The starting design is a 74-residue helical minibinder set against an acetyltransferase from Bacillaceae.

Target sequence, possibly a single domain of the enzyme: MNNNLLIIGAGGHGQVVQDIASAMNQFEKIDFLDDNSSLAIGKCDNFNEYINEYSYAFVAIGNNEQRKVWSSRLIAAGFKLPVLIHPTSYKSPLAKVGIGSVICAKAVINTNAIIENGCIISIGALVDHDSLISEYSHINSGAIIKAGCIVENLKKVEAGMVFTNKRELEEHKLEVGV

Starting design: MIELLLLFGDDKEDRRAYWIARRLEDALEDDGRDLSDVTEDEVLEFASKFRSLFSSEERLKKYAKIIYEVFRKQ

Here is the predicted structure of the unmutated complex.
């Protein structure tokens, strides 16, 4: 077991992920795999060659379905997928963040919020209390997820949007006799 | 609610079930009902509105029963 991180994808998002991972001060070595970048030490499909040198891997691919596919491959190969949290973000001690997710600069994850595996919570996004962000979703820059909402799997909430489905949840609450 | 956290594991569906339990707790509180007043059928009906969050009907029913058992002890 070592503290070396292998990032799948060396594009703009990959470099953001590297920046965050460096700022956390938890990794001794951070390298890329990418099919087209001079920043990479190898091609993405050769990830198995690196398992003995890199205990950790992270998928830095913006497309949600692709991020899920690559994350599944890395997990099946035996890599550990960390949670990446920028030091300027706030995460409540009562919130949960799943593996393979990244919480970017100035994002807020409030009380009892749940961020599932493989999510991207972009810069300045606000995930309010008791919200559930389902797997491999992307909450884009400055978006607001109102309290008690659920964002479904593989969803992209666009930058600056205010998301809620509280009204629908309240209707179900009343119908259940509660 | 700390008891719910201790009873549920840490996998995806455990966390989803916990989220559902908190939504039900919130709903009961808004209606002025005690948690212990809820019936097992009411919990199952509430949880069933989120059926897509679970891999099977069996898992949904399992979680609903766990939620009910915790709530009736309150």
């Amino acid at each position: 077991m070592n503290n070396n991180l292998l990032i799948i994808g060396a594009g703009g998002h990959g470099q953001v992920v590297q920046d965050i991972a460096s700022a956390m001060n938890q990794f001794e070595k951070i390298d890329f795999l990418d099919d087209n970048s001079s920043l990479a030490i190898g091609k993405c499909d050769n990830f198995n060659e690196y398992i003995n040198e890199y205990s950790y891997a992270f998928v830095a691919i913006g497309n949600n379905e692709q991020r899920k596919v690559w994350s599944s491959r890395l997990i099946a190969a035996g890599f550990k997928l960390p949670v990446l949290i920028h030091p300027t973000s706030y995460k409540s001690p009562l919130a949960k963040v799943g593996i393979g997710s990244v919480i970017c600069a100035k994002a807020v994850i409030n009380t009892n919020a749940i961020i599932e595996n493989g999510c991207i919570i972009s810069i300045g996004a606000l995930v309010d209390h008791d919200s559930l962000i389902s797997e491999y979703s992307h909450i884009n820059s400055g978006a607001i997820i109102k309290a008690g909402c659920i964002v479904e799997n593989l969803k992209k909430v666009e930058a600056g949007m205010v998301f809620t489905n509280k009204r629908e949840l309240e209707e179900h609450k009343l119908e259940v006799g509660v | 609610m700390i008891e719910l956290l201790l009873l549920f594991g840490d996998d995806k569906e455990d966390r989803r079930a916990y989220w559902i339990a908190r939504r039900l707790e919130d709903a009961l509180e808004d209606d002025g009902r005690d948690l212990s007043d809820v019936t097992e059928d009411e919990v199952l009906e509430f949880a069933s509105k989120f059926r897509s969050l679970f891999s099977s009907e069996e898992r949904l029913k399992k979680y609903a029963k766990i939620i009910y058992e915790v709530f009736r002890k309150q």

All structures and outcomes here are computed predictions, and none has been tested experimentally.

The binder rests on the target mainly through its second helix. There, binder W19 lies against target I114, L132 and I150 and hydrogen-bonds to the backbone of target D130, whose side chain forms salt bridges with binder R22 and R23. Binder R15 leans on target I114, while binder D10, K12 and R16 pair with target K96, E135 and E116, respectively. From the third helix, binder E42, F46, K49 and F50 meet the target's C-terminal stretch, and binder L53 touches target I150.

Each step mutates the best design so far, called the parent sequence, and is judged against it.

Should the binder carry A27I+E45V, its predicted affinity holds steady. The new I27 reaches target E170 and V45 grazes target V176, but binder K49 loses its hold on target H172. These gains and losses may offset each other, and the starting design remains the parent sequence.

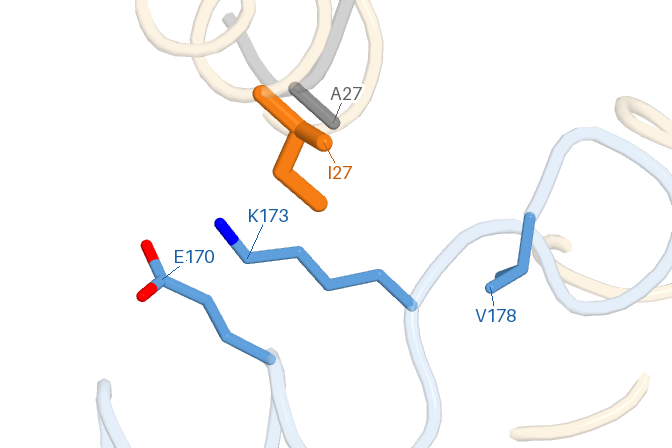
Binder mutation A27I near target E170, K173 and V178, with the old side chain in gray, the new one in orange and target residues in blue. Only one of the repeated predictions is pictured each time, with dashes for its possible hydrogen bonds; only those that persist from model to model count as bonds in the text.

The next step tries R23D+K49R, and modelled binding drops sharply. In the parent sequence, R23 grips target D130 with a salt bridge and a backbone hydrogen bond, and K49 holds target H172. The variant cannot be placed reliably on the target. Repulsion between D23 and target D130 is a plausible cause, though K49R may contribute.

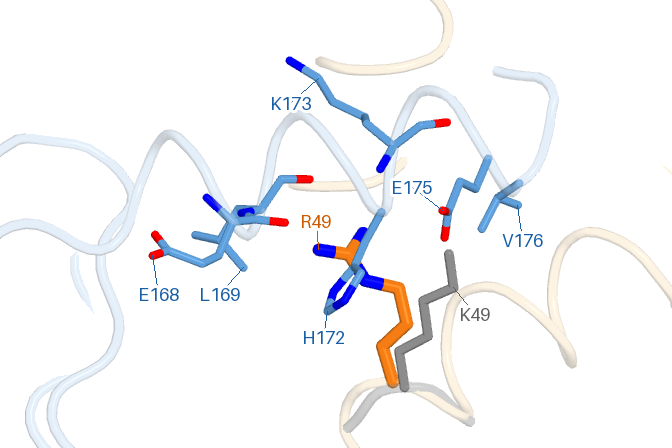
K49R near target L169, H172 and K173, with the variant laid onto the earlier design's pose.

The predicted binding outcome for D10E+R15W is a gain. Where R15 lay against target I114 alone, W15 spreads across target K96, V97, G98 and I114. E10 gives up the salt bridge to target K96, and binder F50 leaves target L169. The broad indole ring, well suited to covering backbone and aliphatic side chains, is the likelier source of the gain, although the mutations are not tested separately. Both enter the parent sequence.

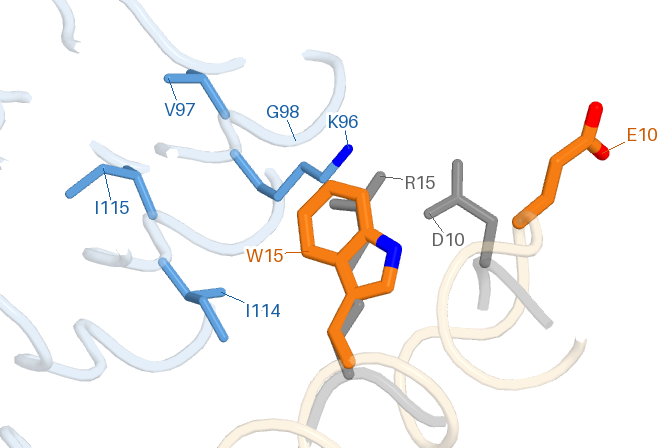
D10E+R15W beside target K96, V97, G98 and I114.

Computationally, the binder carrying W15R+Y18T binds far less favorably than the parent sequence. The restored arginine only skims target K96 and I114, T18 loses the tyrosine's faint contact with target N112, and binder R22 loses its salt bridge to target D130. Removing both aromatic rings appears to leave this patch poorly covered.

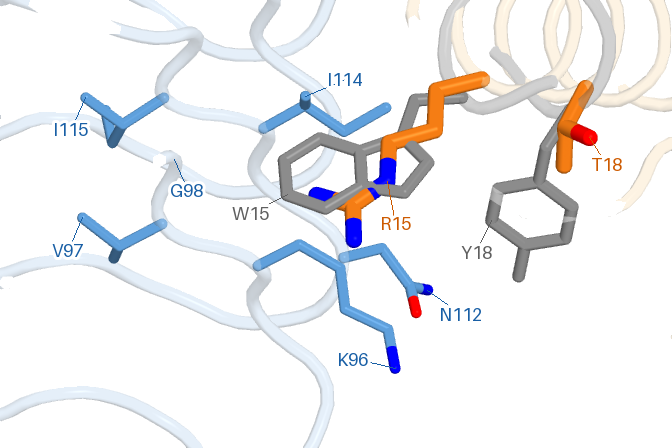
W15R+Y18T beside target K96, G98, N112 and I114.

For W15H+K49Y against the parent sequence, the prediction reads: much worse. H15 keeps only target I114 from the tryptophan's footprint. Y49 still lies against target H172 but lacks the hydrogen bond that K49 now makes to the backbone of target K173, and the binder shifts. Histidine may be too small for the patch, though either mutation could be responsible.

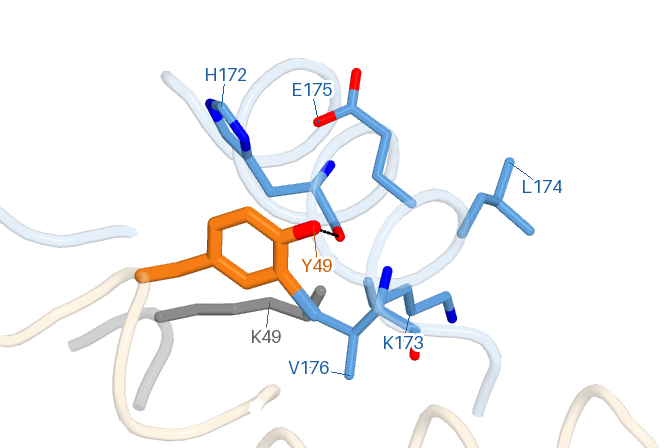
K49Y beside target H172, K173 and L174.

Should the binder carry F8W+K49M, its affinity is expected to stay about level, so the parent sequence stands. Position 8 has no lasting target contact with either ring. M49 keeps the contact with target H172 without the backbone hydrogen bond, which suggests that a flexible, uncharged chain can do much of the lysine's job.

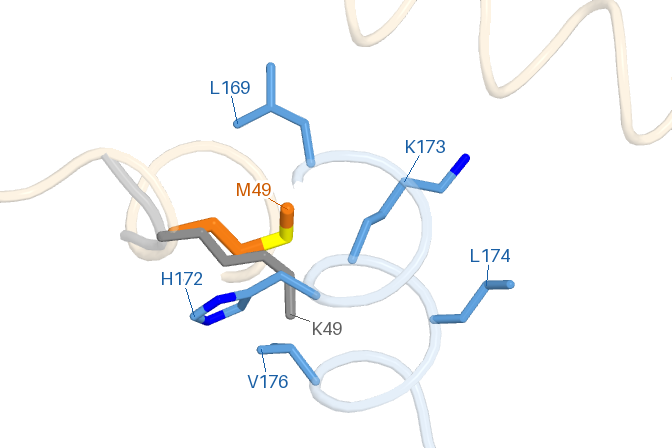
K49M beside target L169, H172 and K173.

With K12R+R16K+W19I+E42N, binding falls steeply in the model. No dependable bound arrangement emerges, so only the old contacts offer clues. Positions 12 and 16 keep their positive charge, and E42 was only at the margin of target V176. W19I looks the most disruptive: isoleucine is hydrophobic, but it has neither the indole's reach across target I114, L132 and I150 nor its NH for bonding to the D130 backbone.

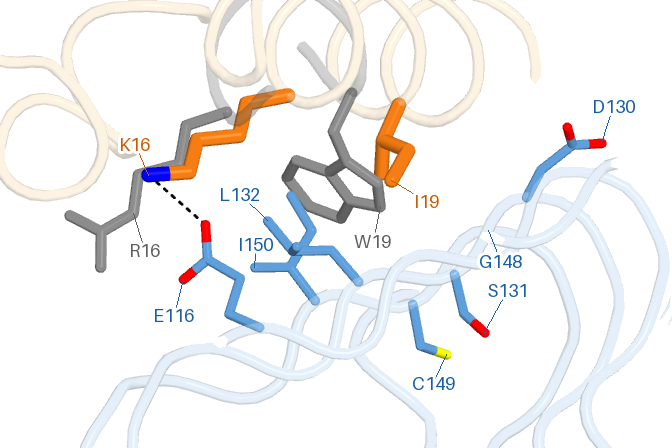
R16K+W19I near target E116, D130, L132 and I150.

The computed outcome for R16Y+K49F is a heavy loss, and the binder's position becomes uncertain. Tyrosine cannot replace the salt bridge from R16 to target E116, and phenylalanine cannot donate the hydrogen bond from K49 to target K173. Since M49 managed without that bond, the lost salt bridge or a rigid ring at position 49 is the more likely problem.

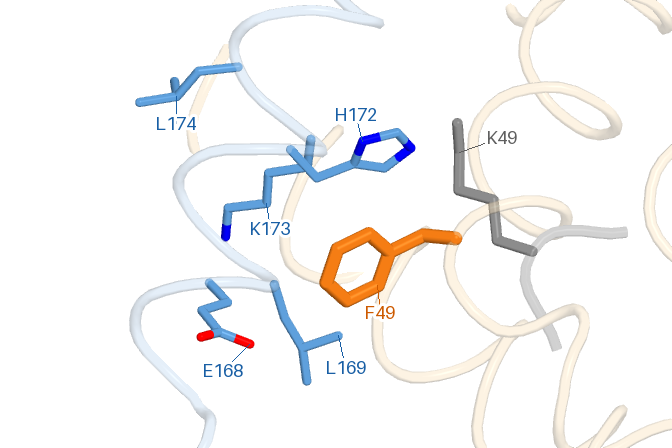
K49F near target L169, H172 and K173.

In the calculation, the binder carrying R23E+E42Q binds much less favorably than the parent sequence and finds no well-defined seat. E42 has little contact to lose, whereas R23 is closely engaged with target D130. As with the earlier aspartate, an acid at position 23 removes that pairing and would face a charge of its own sign.

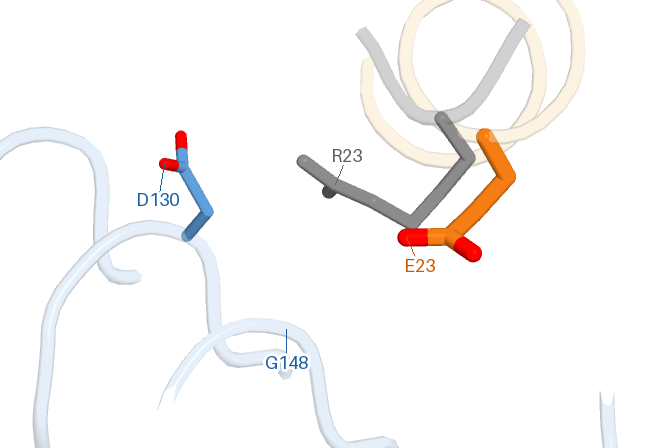
R23E near target D130 and G148.

For E45R+I66K, the predicted verdict is roughly equivalent binding, and neither mutation is kept. Neither position holds a steady contact with the target before or after, which probably explains why even a charge reversal passes with little effect.

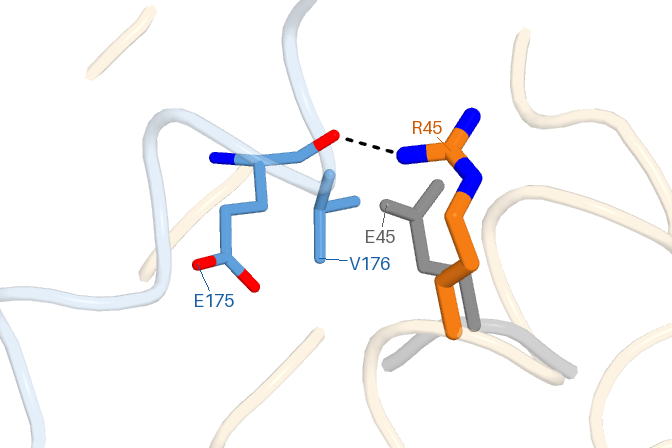
E45R with target E175 and V176.

Should the binder carry K12I+R23L, its predicted affinity falls a long way, with no trustworthy placement on the target. These hydrophobic side chains cannot form the salt bridges that K12 makes to target E135 and R23 to target D130. Leucine brings no repelling charge, so the common thread at position 23 seems to be the loss of arginine's own interactions.

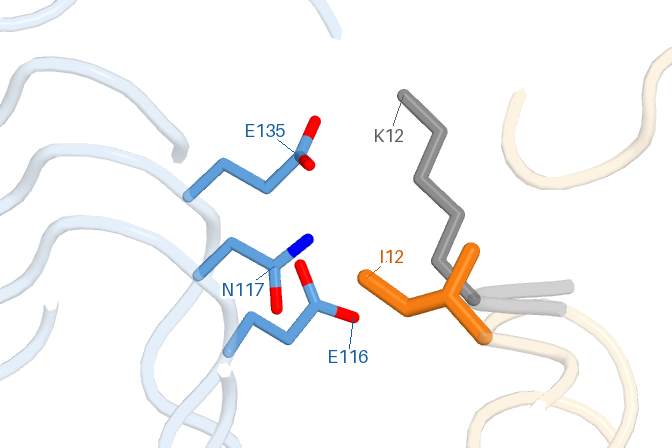
K12I near target E116, N117 and E135.

The next step tries D26N+E42V+K49Y+L53S, and computed binding drops markedly. S53 loses the leucine's contact with target I150, Y49 rests against target L169 and H172 without the lysine's hydrogen bond, and N26 and V42 only brush the target. The binder shifts and picks up contacts elsewhere, including binder R16 with target N153, but these evidently do not compensate. The lost hydrophobic contact and the ring at position 49 are both plausible causes.

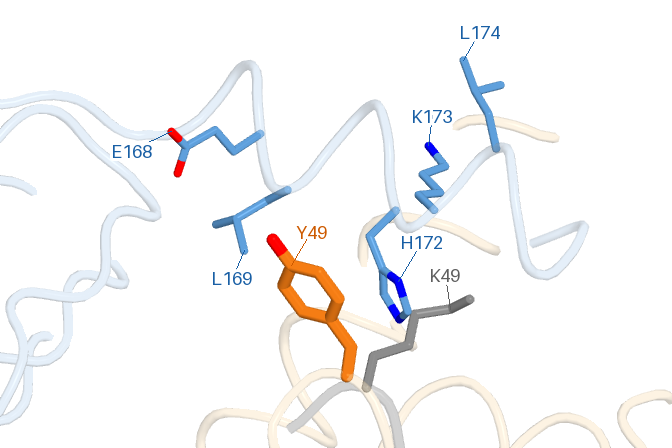
K49Y beside target L169, H172 and K173.

The modelled binding outcome for Y18F+E42Q is a gain, and both mutations join the parent sequence. F18 settles against target N112, which the tyrosine only grazed, while Q42 has no stable target contact. Dropping the hydroxyl may let the ring sit closer. The contacts explain this only partly, because binder W19 also comes away from target I114, and binder R22 from target N112. That E42Q is tolerated here points to R23E as the cause of the earlier R23E+E42Q loss.

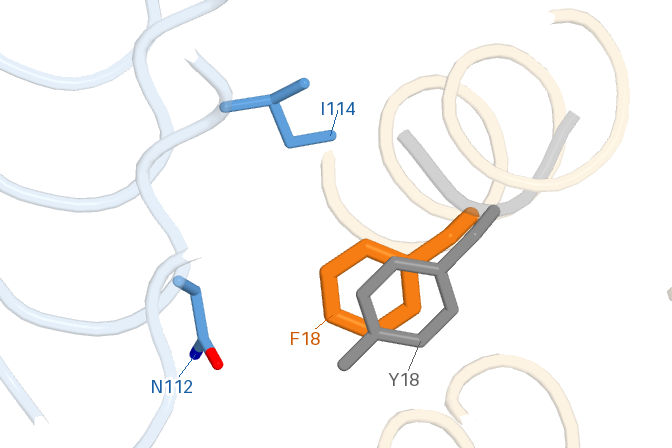
Y18F beside target N112 and I114.

Computationally, the binder carrying W15T+W19Y compares very unfavorably with the parent sequence. T15 still touches target K96 and I114 but no longer covers V97 and G98. Y19 keeps target L132 and I150, but loses L169 and hydrogen-bonds to the backbone of G148 instead of D130, and the binder moves. The smaller side chains seem unable to reproduce the fit of the tryptophans.

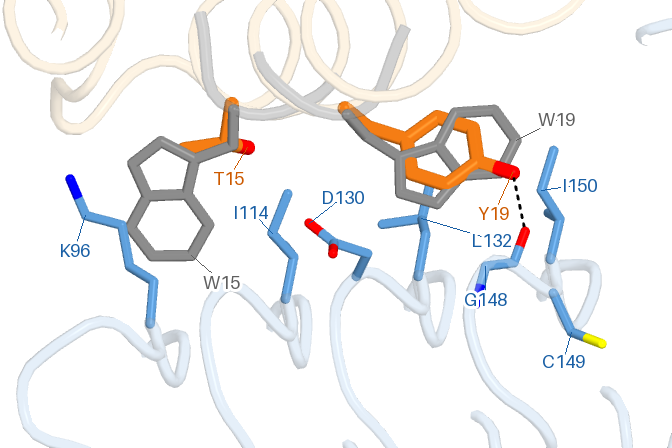
W15T+W19Y among target K96, I114, D130, L132, G148 and I150.

For E3R+E10R+K12T+D30E against the parent sequence, the prediction reads: better. Where E3 had no lasting contact, R3 lies along target L94 and hydrogen-bonds to its backbone and to target N112. D30 sat near the like-charged target E170, whereas the longer E30 forms a salt bridge with target K173. R10 stays clear of the target, and T12 gives up the salt bridge to target E135. The binder also shifts, bringing its L6 onto target I114. The new contacts at positions 3 and 30 offer the readiest explanation, though neither is isolated. All four mutations are carried forward.

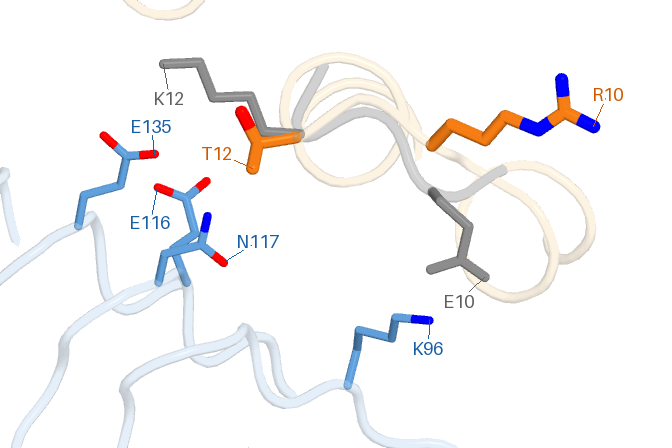
E10R+K12T near target K96, E116, N117 and E135.

Should the binder carry T12K+E29H, its computed affinity stays about the same, and the parent sequence is unchanged. K12 restores the salt bridge to target E135, while position 29 remains off the interface. That bridge apparently adds little, as is common when an ion pair must compete with water.

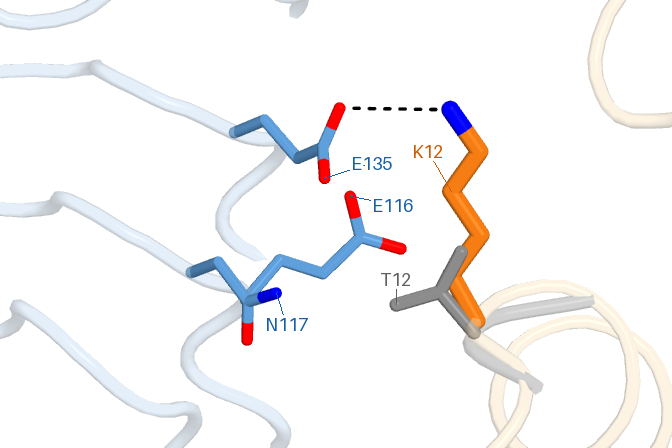
T12K beside target E116, N117 and E135.

With R16T+R22K, predicted binding drops severely, and the model cannot settle on a bound position. Threonine cannot keep the salt bridge from R16 to target E116. Lysine keeps the charge of R22 but lacks its forked guanidinium group, which may matter for pairing with target D130. Either mutation could account for the loss.

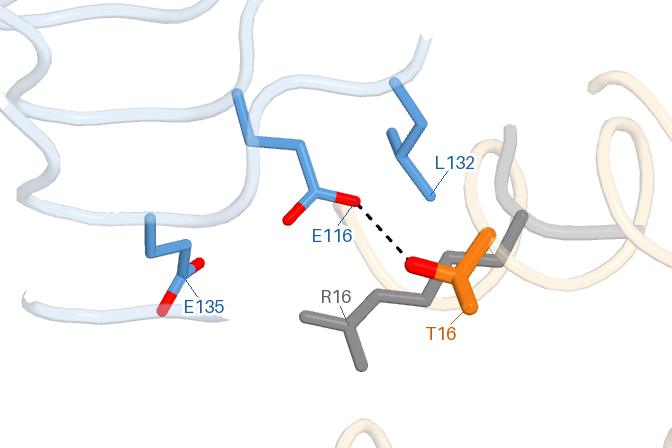
R16T near target E116, L132 and E135.

The best design overall is the one produced by the E3R+E10R+K12T+D30E step. Relative to the start it carries E3R+D10R+K12T+R15W+Y18F+D30E+E42Q. It is predicted to bind far better than the starting design, and its interface is modelled with confidence.

Final design: MIRLLLLFGRDTEDWRAFWIARRLEDALEEDGRDLSDVTEDQVLEFASKFRSLFSSEERLKKYAKIIYEVFRKQ

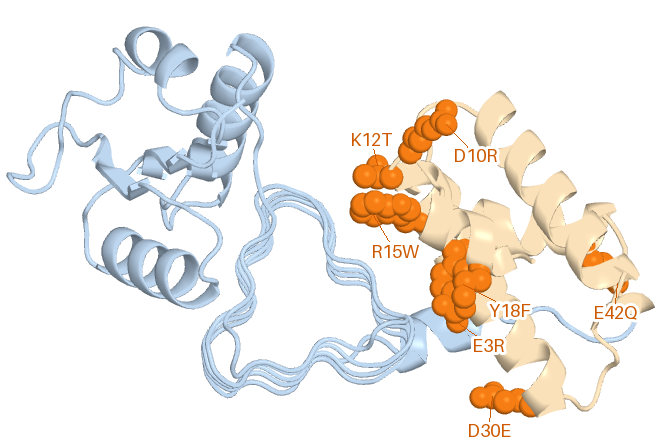
The whole final complex, with the target in pale blue, the binder in pale orange and the side chains that differ from the start as orange spheres.

Against this target, the predictions favor a helix that combines large aromatic side chains with arginines. Binder W15 covers target K96, G98 and I114, while binder W19 lies on target L132 and I150 and bonds to the D130 backbone. Arginine is favored at binder position 16, facing target E116, and at 22 and 23, facing target D130, with the strongest evidence at 23. Around this core, the better-predicted designs have phenylalanine at 18 against target N112, arginine at 3 reaching target L94 and N112, glutamate at 30 paired with target K173, and leucine at 53 on target I150. A flexible lysine or methionine suits position 49, beside target H172.

Because the mutations come in groups, these preferences are inferences. Binder positions 8, 10, 12, 29, 45 and 66 appear to leave room for change. The predictions argue against shrinking either tryptophan, replacing the arginines at 16, 22 and 23, and, more tentatively, placing an aromatic ring at 49 or a small polar residue at 18 or 53.